Variants of a nanobody against an alphaproteobacterial DUF5615 domain-containing protein

The starting design was a 115-residue nanobody (VHH), modelled with its three CDR loops and part of its framework against a DUF5615 domain-containing protein from Alphaproteobacteria. All structures and binding effects described here were predicted by computation, and none was measured.

Target sequence: MRFVVDANLPPDIADWLRSRGHDAVAVRDLGLRESPDGPIWDAALARGAVVITKDADFAMWALSRDPAPRIVWLRTGNLRRRAQLEHLDKVWLSVLNRLANDAPIVEVW

Starting nanobody: QVQLQESGGGLVQAGGSLRLSCAVSGITSDLYIIYWYRQAPGKQRELVAIIYNGGSTDYADSAKGRFTISRDNTKNTVYLQMDNLKPEDTAVYYCNAEYLYESYWGQGTQVTVSS

Modelled complex:
């Protein structure tokens, strides 16, 4: 599966996804800015990628726009890098299952 | 051309076992992810097990302790060993491969567990 990891998240999330065989890129490594209508959205659509973000507004736009990328919305607050990866690892199968059933937004608590 | 062929489904009594196979052709490396899904009539497709590149695995709560996914790279085949089967395991089981960022599906194999 293909992922774009938002700039305000650790790029280690992209490394972790790649180590599992997913196609993943961190926005930080693309030199992109965060914005509501910005290059992150366009990059995700062009790649057919799911966006991983902490931004509630970005998740909400996915419900109101067409076309829209699928969103994994991290609602865990500001976890340290290691704790964020450990939590993702714990819930990852559940996230993939929701995406496979075409959920437009998957919330991770 | 990448092709997936499931086999090993059938009718089994509750408490029994089945071993599903997903034969992968058209891929010459072991750099692909295999997912096992199942779908019962009138239900959403459910992810059951994953085997990643490098051999790490994940299982749904409904499968933990009963199902085991494994890979034989010499035969280019992935297995789902299903033990202690229950009537609620009745479904069509599909293998899905991710290879070179593309997704490939098998046709499915029926598993029916009678009480």
């Amino acid at each position: 599966m293909r992922f774009v990891v938002d700039a305000n998240l650790p790029p280690d999330i992209a490394d972790w996804l790649r180590s599992r065989g997913h196609d993943a890129v961190a926005v930080r490594d693309l030199g992109l800015r965060e914005s509501p209508d910005g290059p992150i959205w366009d990059a995700a659509l062009a790649r057919g990628a799911v966006v991983i973000t902490k931004d509630a507004d970005f998740a909400m736009w996915a419900l109101s726009r067409d076309p829209a990328p699928r969103i994994v919305w991290l609602r865990t607050g500001n976890l340290r890098r290691r704790a964020q990866l450990e939590h993702l690892d714990k819930v990852w199968l559940s996230v993939l299952n929701r995406l496979a059933n075409d959920a437009p937004i998957v919330e991770v608590w | 051309q990448v092709q997936l062929q499931e086999s090993g489904g059938g009718l089994v009594q509750a408490g029994g076992s089945l071993r599903l196979s997903c034969a992968v052709s058209g891929i010459t490396s072991d750099l692909y992810i295999i997912y096992w899904y199942r779908q019962a009539p009138g239900k959403q497709r459910e992810l059951v097990a994953i085997i990643y590149n490098g051999g790490s695995t994940d299982y749904a709560d409904s499968a933990k302790g009963r199902f085991t996914i494994s890979r034989d790279n010499t035969k280019n085949t992935v297995y789902l060993q299903m033990d202690n089967l229950k009537p609620e395991d009745t479904a069509v089981y599909y293998c899905n491969a991710e290879y070179l960022y593309e997704s490939y599906w098998g046709q499915g194999t029926q598993v029916t567990v009678s009480s």

Residues are numbered sequentially along each chain, without an antibody scheme. Binder Ile33 in CDR1 and Tyr52 and Asn53 in CDR2 gathered around target Arg20, Gly21 and His22, where a helix runs into a loop, and binder Asp58 formed a salt bridge with Arg20. Framework residues Tyr37, Gln44, Arg45 and Leu47, with Ile50 of CDR2, lay along the helical target stretch from Leu93 to Asn101. In CDR3, Glu98, Tyr101 and Glu102 reached target Met1, Arg2 and Asp23. Each step below made one mutation in the best design so far, called the template, and was compared with it.

In step 1, Y35N was predicted to destabilize the complex severely. Tyr35 in CDR1 had only grazed target Met1, His22 and Leu96, yet with asparagine the nanobody could not be placed reliably. The aromatic ring may fill space between these residues that a short amide leaves empty.

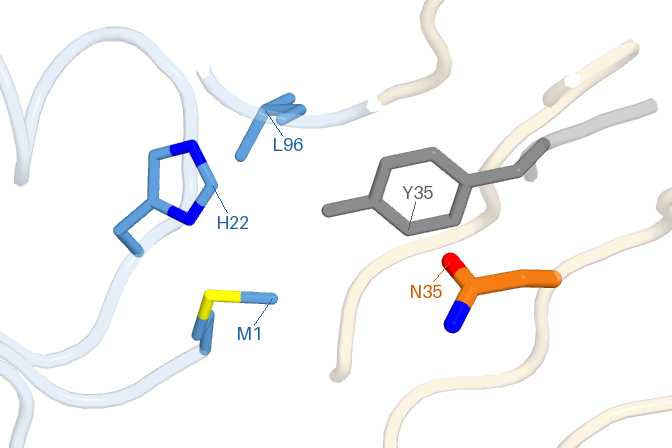
Y35N near target Met1, His22 and Leu96, with the old side chain in gray, the new one in orange and target residues in blue. Each close-up shows one of several predicted models, with close polar atoms joined by dashes; the text counts only contacts that most of the models share.

Step 2, I33V, sent computed binding sharply down. Binder Ile33 had rested against target Gly21 and His22, whereas the valine variant had no dependable binding mode. Valine is just one carbon smaller, which suggests a close fit against this loop.

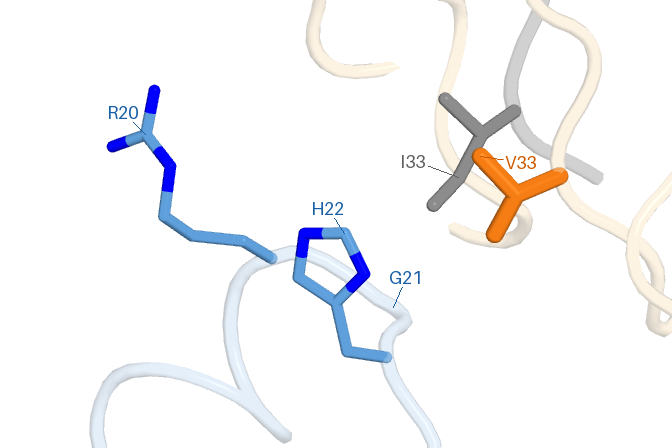
I33V beside target Arg20, Gly21 and His22.

With S103D in step 3, computed binding went up, and the variant became the template. Neither serine nor aspartate at this CDR3 position touched the target consistently, so the contacts did not explain the gain.

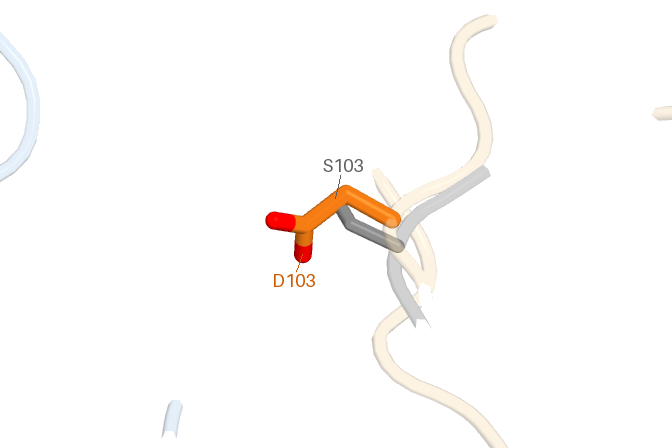
S103D, with no target residue close enough to be drawn.

Step 4, I33P, was predicted to destabilize the complex greatly. The packing of Ile33 on target Gly21 and His22 gave way to an uncertain placement. Proline has less reach and restricts the backbone, and either property could have spoiled the fit.

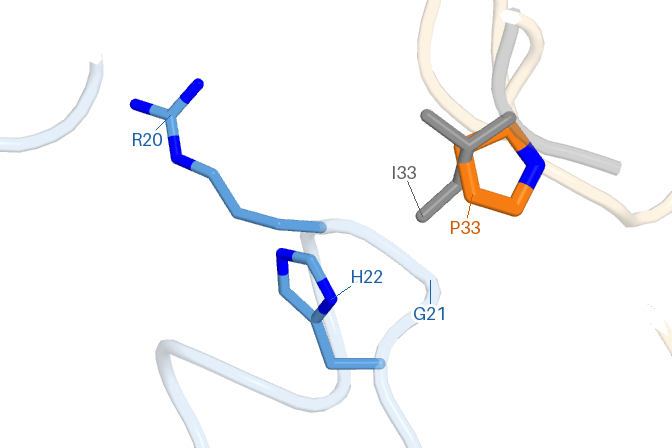
I33P beside target Arg20, Gly21 and His22.

D30S, in step 5, left computed binding essentially unchanged and was not kept. This CDR1 position made no lasting contact with the target as either residue, consistent with its charge mattering little.

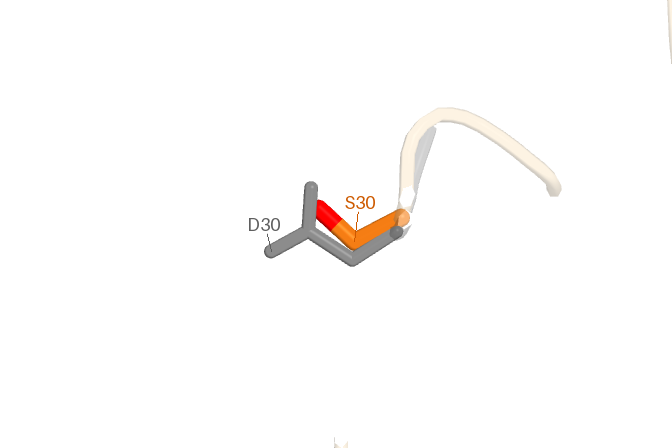
D30S, with no target residue near enough to show.

In step 6, Y52F lowered computed binding steeply. Binder Tyr52 had leaned on target Arg20, and without its hydroxyl no trustworthy arrangement emerged. A polar role seemed plausible, although the hydrogen bond to Arg20 in the starting design was not evident in this template.

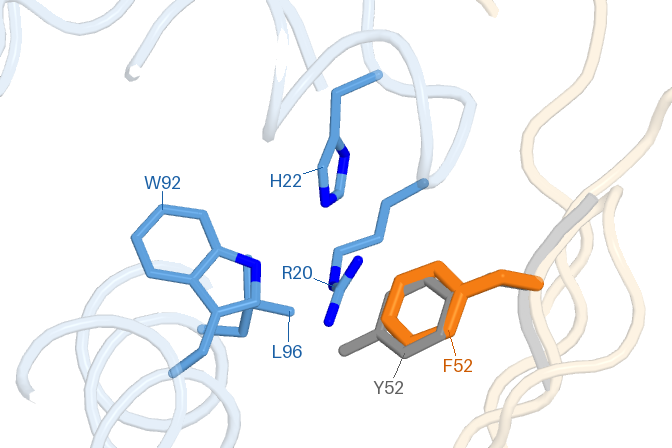
Y52F laid onto the earlier design's pose, with target Arg20, His22, Trp92 and Leu96.

Step 7, G54D, was predicted to stabilize the complex and joined Asp103 in the template. Gly54 in CDR2 had made no steady contact, whereas aspartate settled against target Ser19. The short side chain probably helped by extending the interface along the end of that helix.

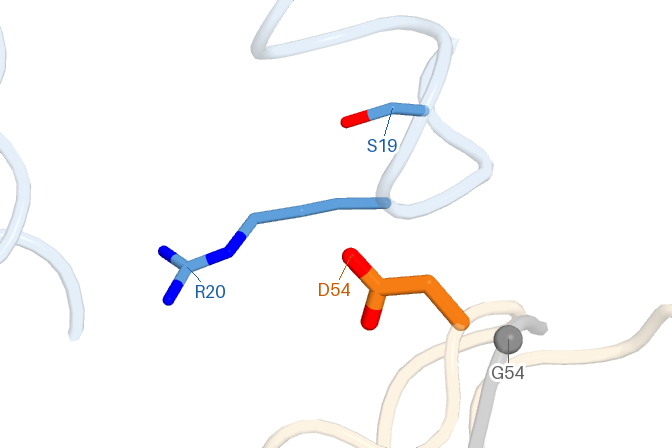
G54D beside target Ser19 and Arg20.

Y52W in step 8 drove computed binding far down. Tyr52 now lay against both Arg20 and Trp92 of the target, and the tryptophan variant could not be positioned with confidence. The indole, which also lacks the hydroxyl, may have been too bulky for this space.

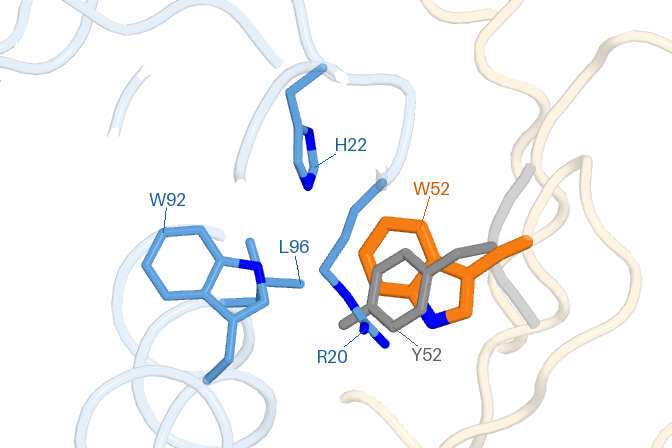
Y52W among target Arg20, His22, Trp92 and Leu96.

Step 9 repeated Y52F, now in the presence of Asp54, and was predicted to destabilize the complex strongly. Phenylalanine kept the packing on target Arg20 and Trp92, and binder Tyr101 gained contact with target Arg2. Because the ring contacts survived, the loss pointed to the hydroxyl, though its exact role remained unclear.

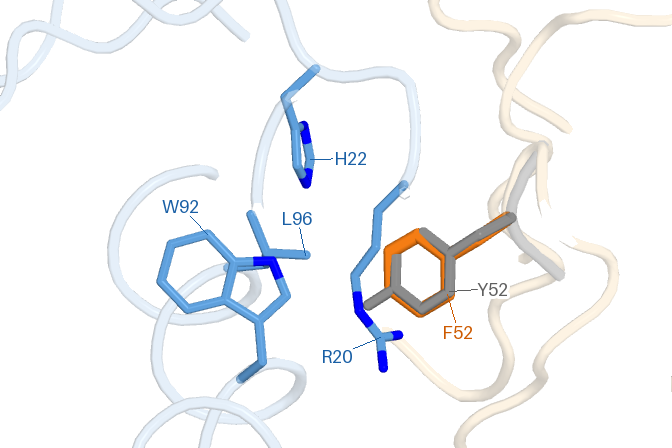
Y52F among target Arg20, His22, Trp92 and Leu96.

In step 10, S56G reduced computed binding. Ser56 in CDR2 had brushed target Arg20, and glycine gave up even that light touch. Added loop flexibility may also have contributed.

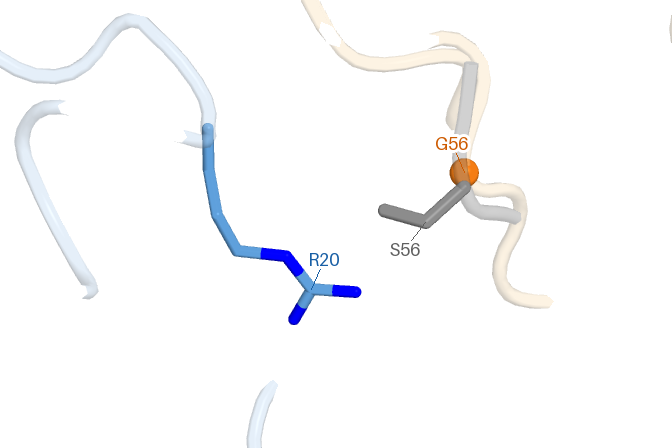
S56G near target Arg20.

Step 11, D54Y, caused a large fall in computed binding. Aspartate had fitted against target Ser19, but tyrosine left the complex without a well-defined geometry. Since aspartate had also outperformed glycine, the site seemed to suit a compact side chain, a negative charge, or both.

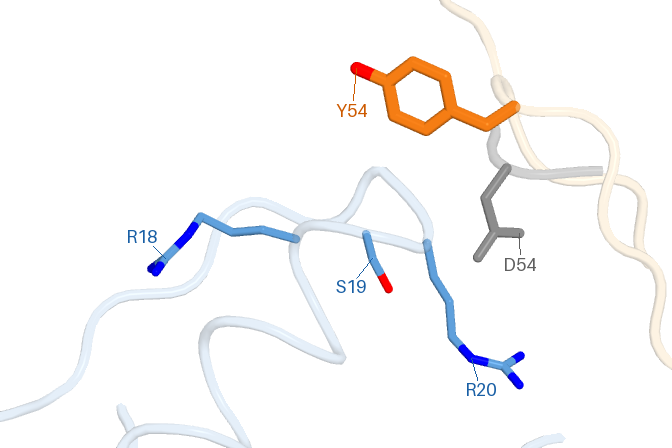
D54Y beside target Arg18, Ser19 and Arg20.

I33L, in step 12, was predicted to destabilize the complex. Ile33 in this template contacted target Arg20 and Gly21, while leucine met His22 instead, and binder Tyr101 gained a backbone hydrogen bond to target Arg2. The two side chains are equal in size, so the position of the branch appeared to matter.

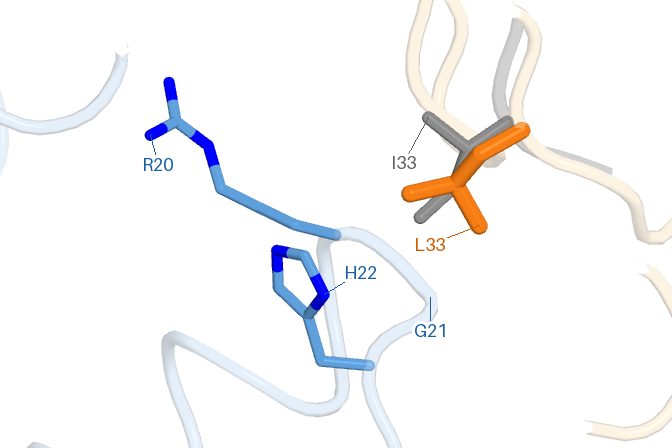
I33L beside target Arg20, Gly21 and His22.

With E98I in step 13, computed binding dropped sharply. Glu98 in CDR3 had formed a hydrogen bond to the backbone of target Met1, and the variant found no reliable orientation. An isoleucine side chain cannot make that bond, which may have anchored CDR3 at the start of the target chain.

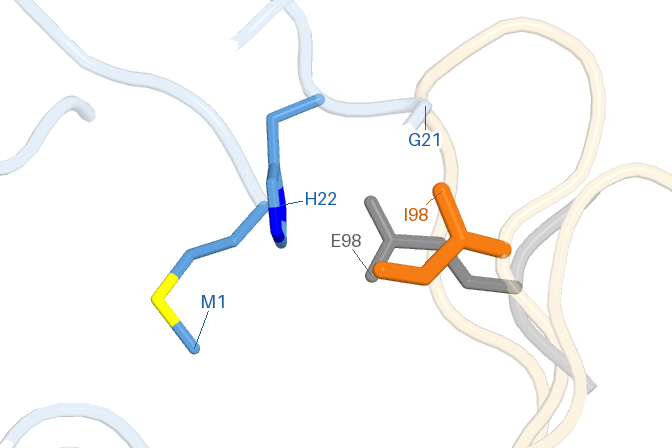
E98I near target Met1, Gly21 and His22.

Step 14, N53R, brought computed binding down. Arginine preserved the main-chain hydrogen bond with target Arg20 and the contact with Gly21, but lost the packing of Asn53 on Arg20. A new contact between binder Tyr101 and target Arg2 did not compensate. A long, positive side chain was probably a poor neighbor for the target arginine.

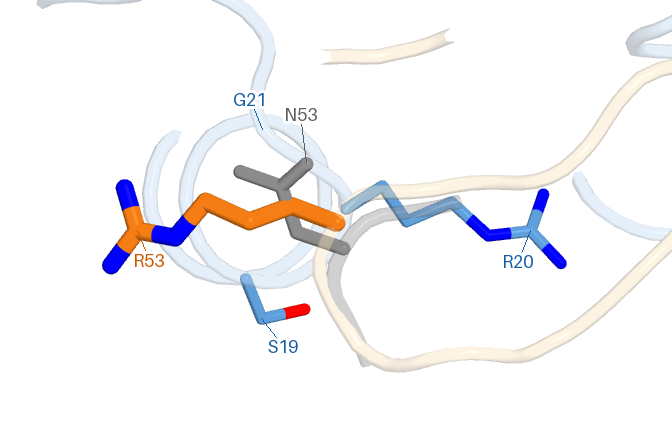
N53R beside target Ser19, Arg20 and Gly21.

In step 15, I33S was predicted to destabilize the complex severely. Where isoleucine had covered target Arg20 and Gly21, serine scarcely reached Arg20. Binder Asn53 also lost its main-chain hydrogen bond and its packing on both residues, although binder Ser56 gained a hydrogen bond to Arg20. Ile33 thus seemed to help seat CDR2 as well as making its own contacts.

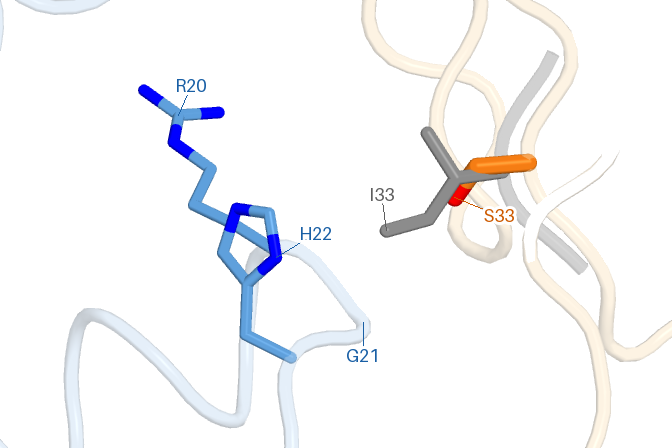
I33S beside target Arg20, Gly21 and His22.

Step 16, Y59K, made no appreciable difference to computed binding, and the template kept its tyrosine. Both side chains only skimmed target Leu93, as would be expected of a tolerant position at the rim.

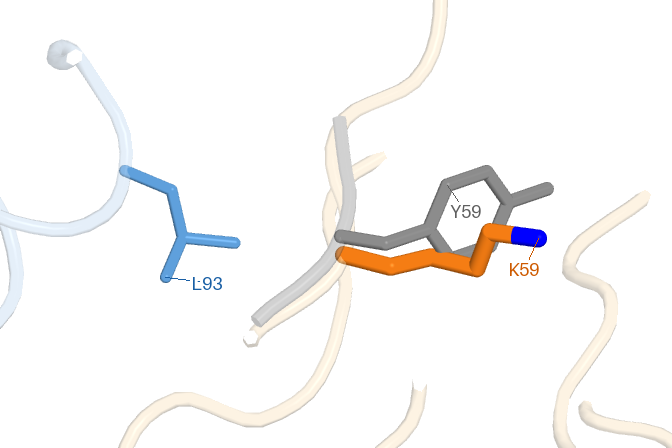
Y59K near target Leu93.

N53V in step 17 raised computed binding and was carried forward. Like asparagine, valine lay against target Arg20 and Gly21 and held the main-chain hydrogen bond with Arg20, so the contacts alone did not account for the gain. A compact nonpolar group may cover this spot at less cost than an amide or a charged group that must shed water.

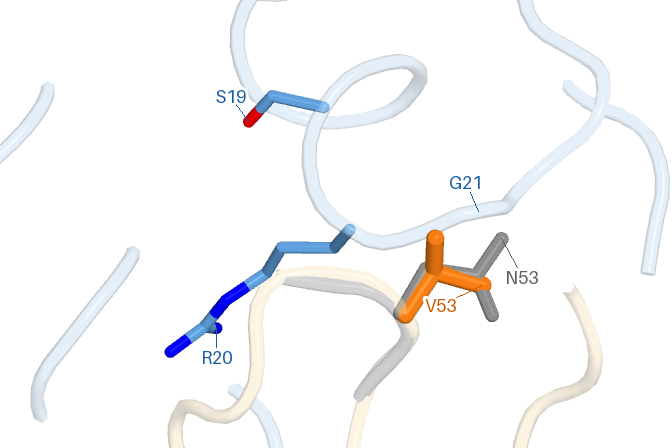
N53V beside target Ser19, Arg20 and Gly21.

Step 18, Y101W, was predicted to destabilize the complex. Either ring at this CDR3 position rested on target Asp23. The larger one found no additional partner, and the contacts gave no clear reason for the decline.

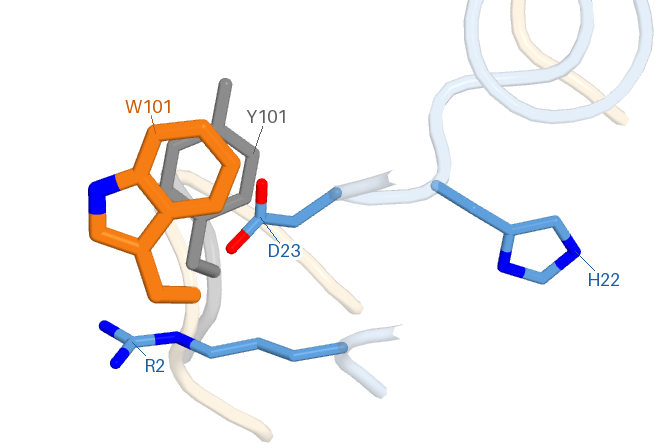
Y101W near target Arg2, His22 and Asp23.

The highest-ranked variant was that of step 17, which combined N53V, G54D and S103D. Its computed binding was far above that of the starting design, and its interface was modelled with confidence.

Final nanobody: QVQLQESGGGLVQAGGSLRLSCAVSGITSDLYIIYWYRQAPGKQRELVAIIYVDGSTDYADSAKGRFTISRDNTKNTVYLQMDNLKPEDTAVYYCNAEYLYEDYWGQGTQVTVSS

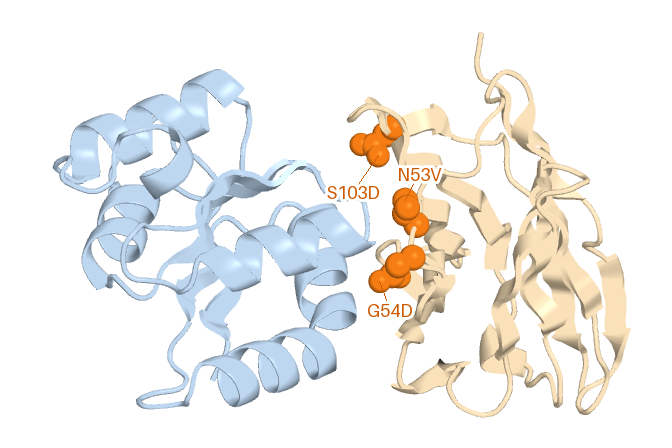
The whole final complex, with the target in pale blue, the binder in pale orange and side chains that differ from the start as orange spheres.

Overall, the predictions favored a binder closely fitted to the target segment from Ser19 to His22. On the binder, this meant isoleucine at 33, tyrosine at 52 against target Arg20 and Trp92, a compact nonpolar residue at 53 with its backbone bonded to Arg20, and aspartate at 54 beside Ser19. They also favored the ring of binder Tyr35, the hydrogen-bonding side chain of Glu98, serine at 56, tyrosine at 101 and, for no evident structural reason, aspartate at 103. The salt bridge from binder Asp58 to target Arg20 and the framework contacts along target Leu93 to Asn101 were present in both the starting and final designs, but were not tested by mutation.

The predictions disfavored shrinking or reshaping binder Ile33, removing the hydroxyl of Tyr52, and placing a small polar residue at 35, a bulkier aromatic at 52 or 54, or a hydrophobic residue at 98. Arginine at 53, glycine at 56 and tryptophan at 101 carried smaller penalties. Binder positions 30 and 59 each tolerated the one substitution tried and appeared the most open to variation.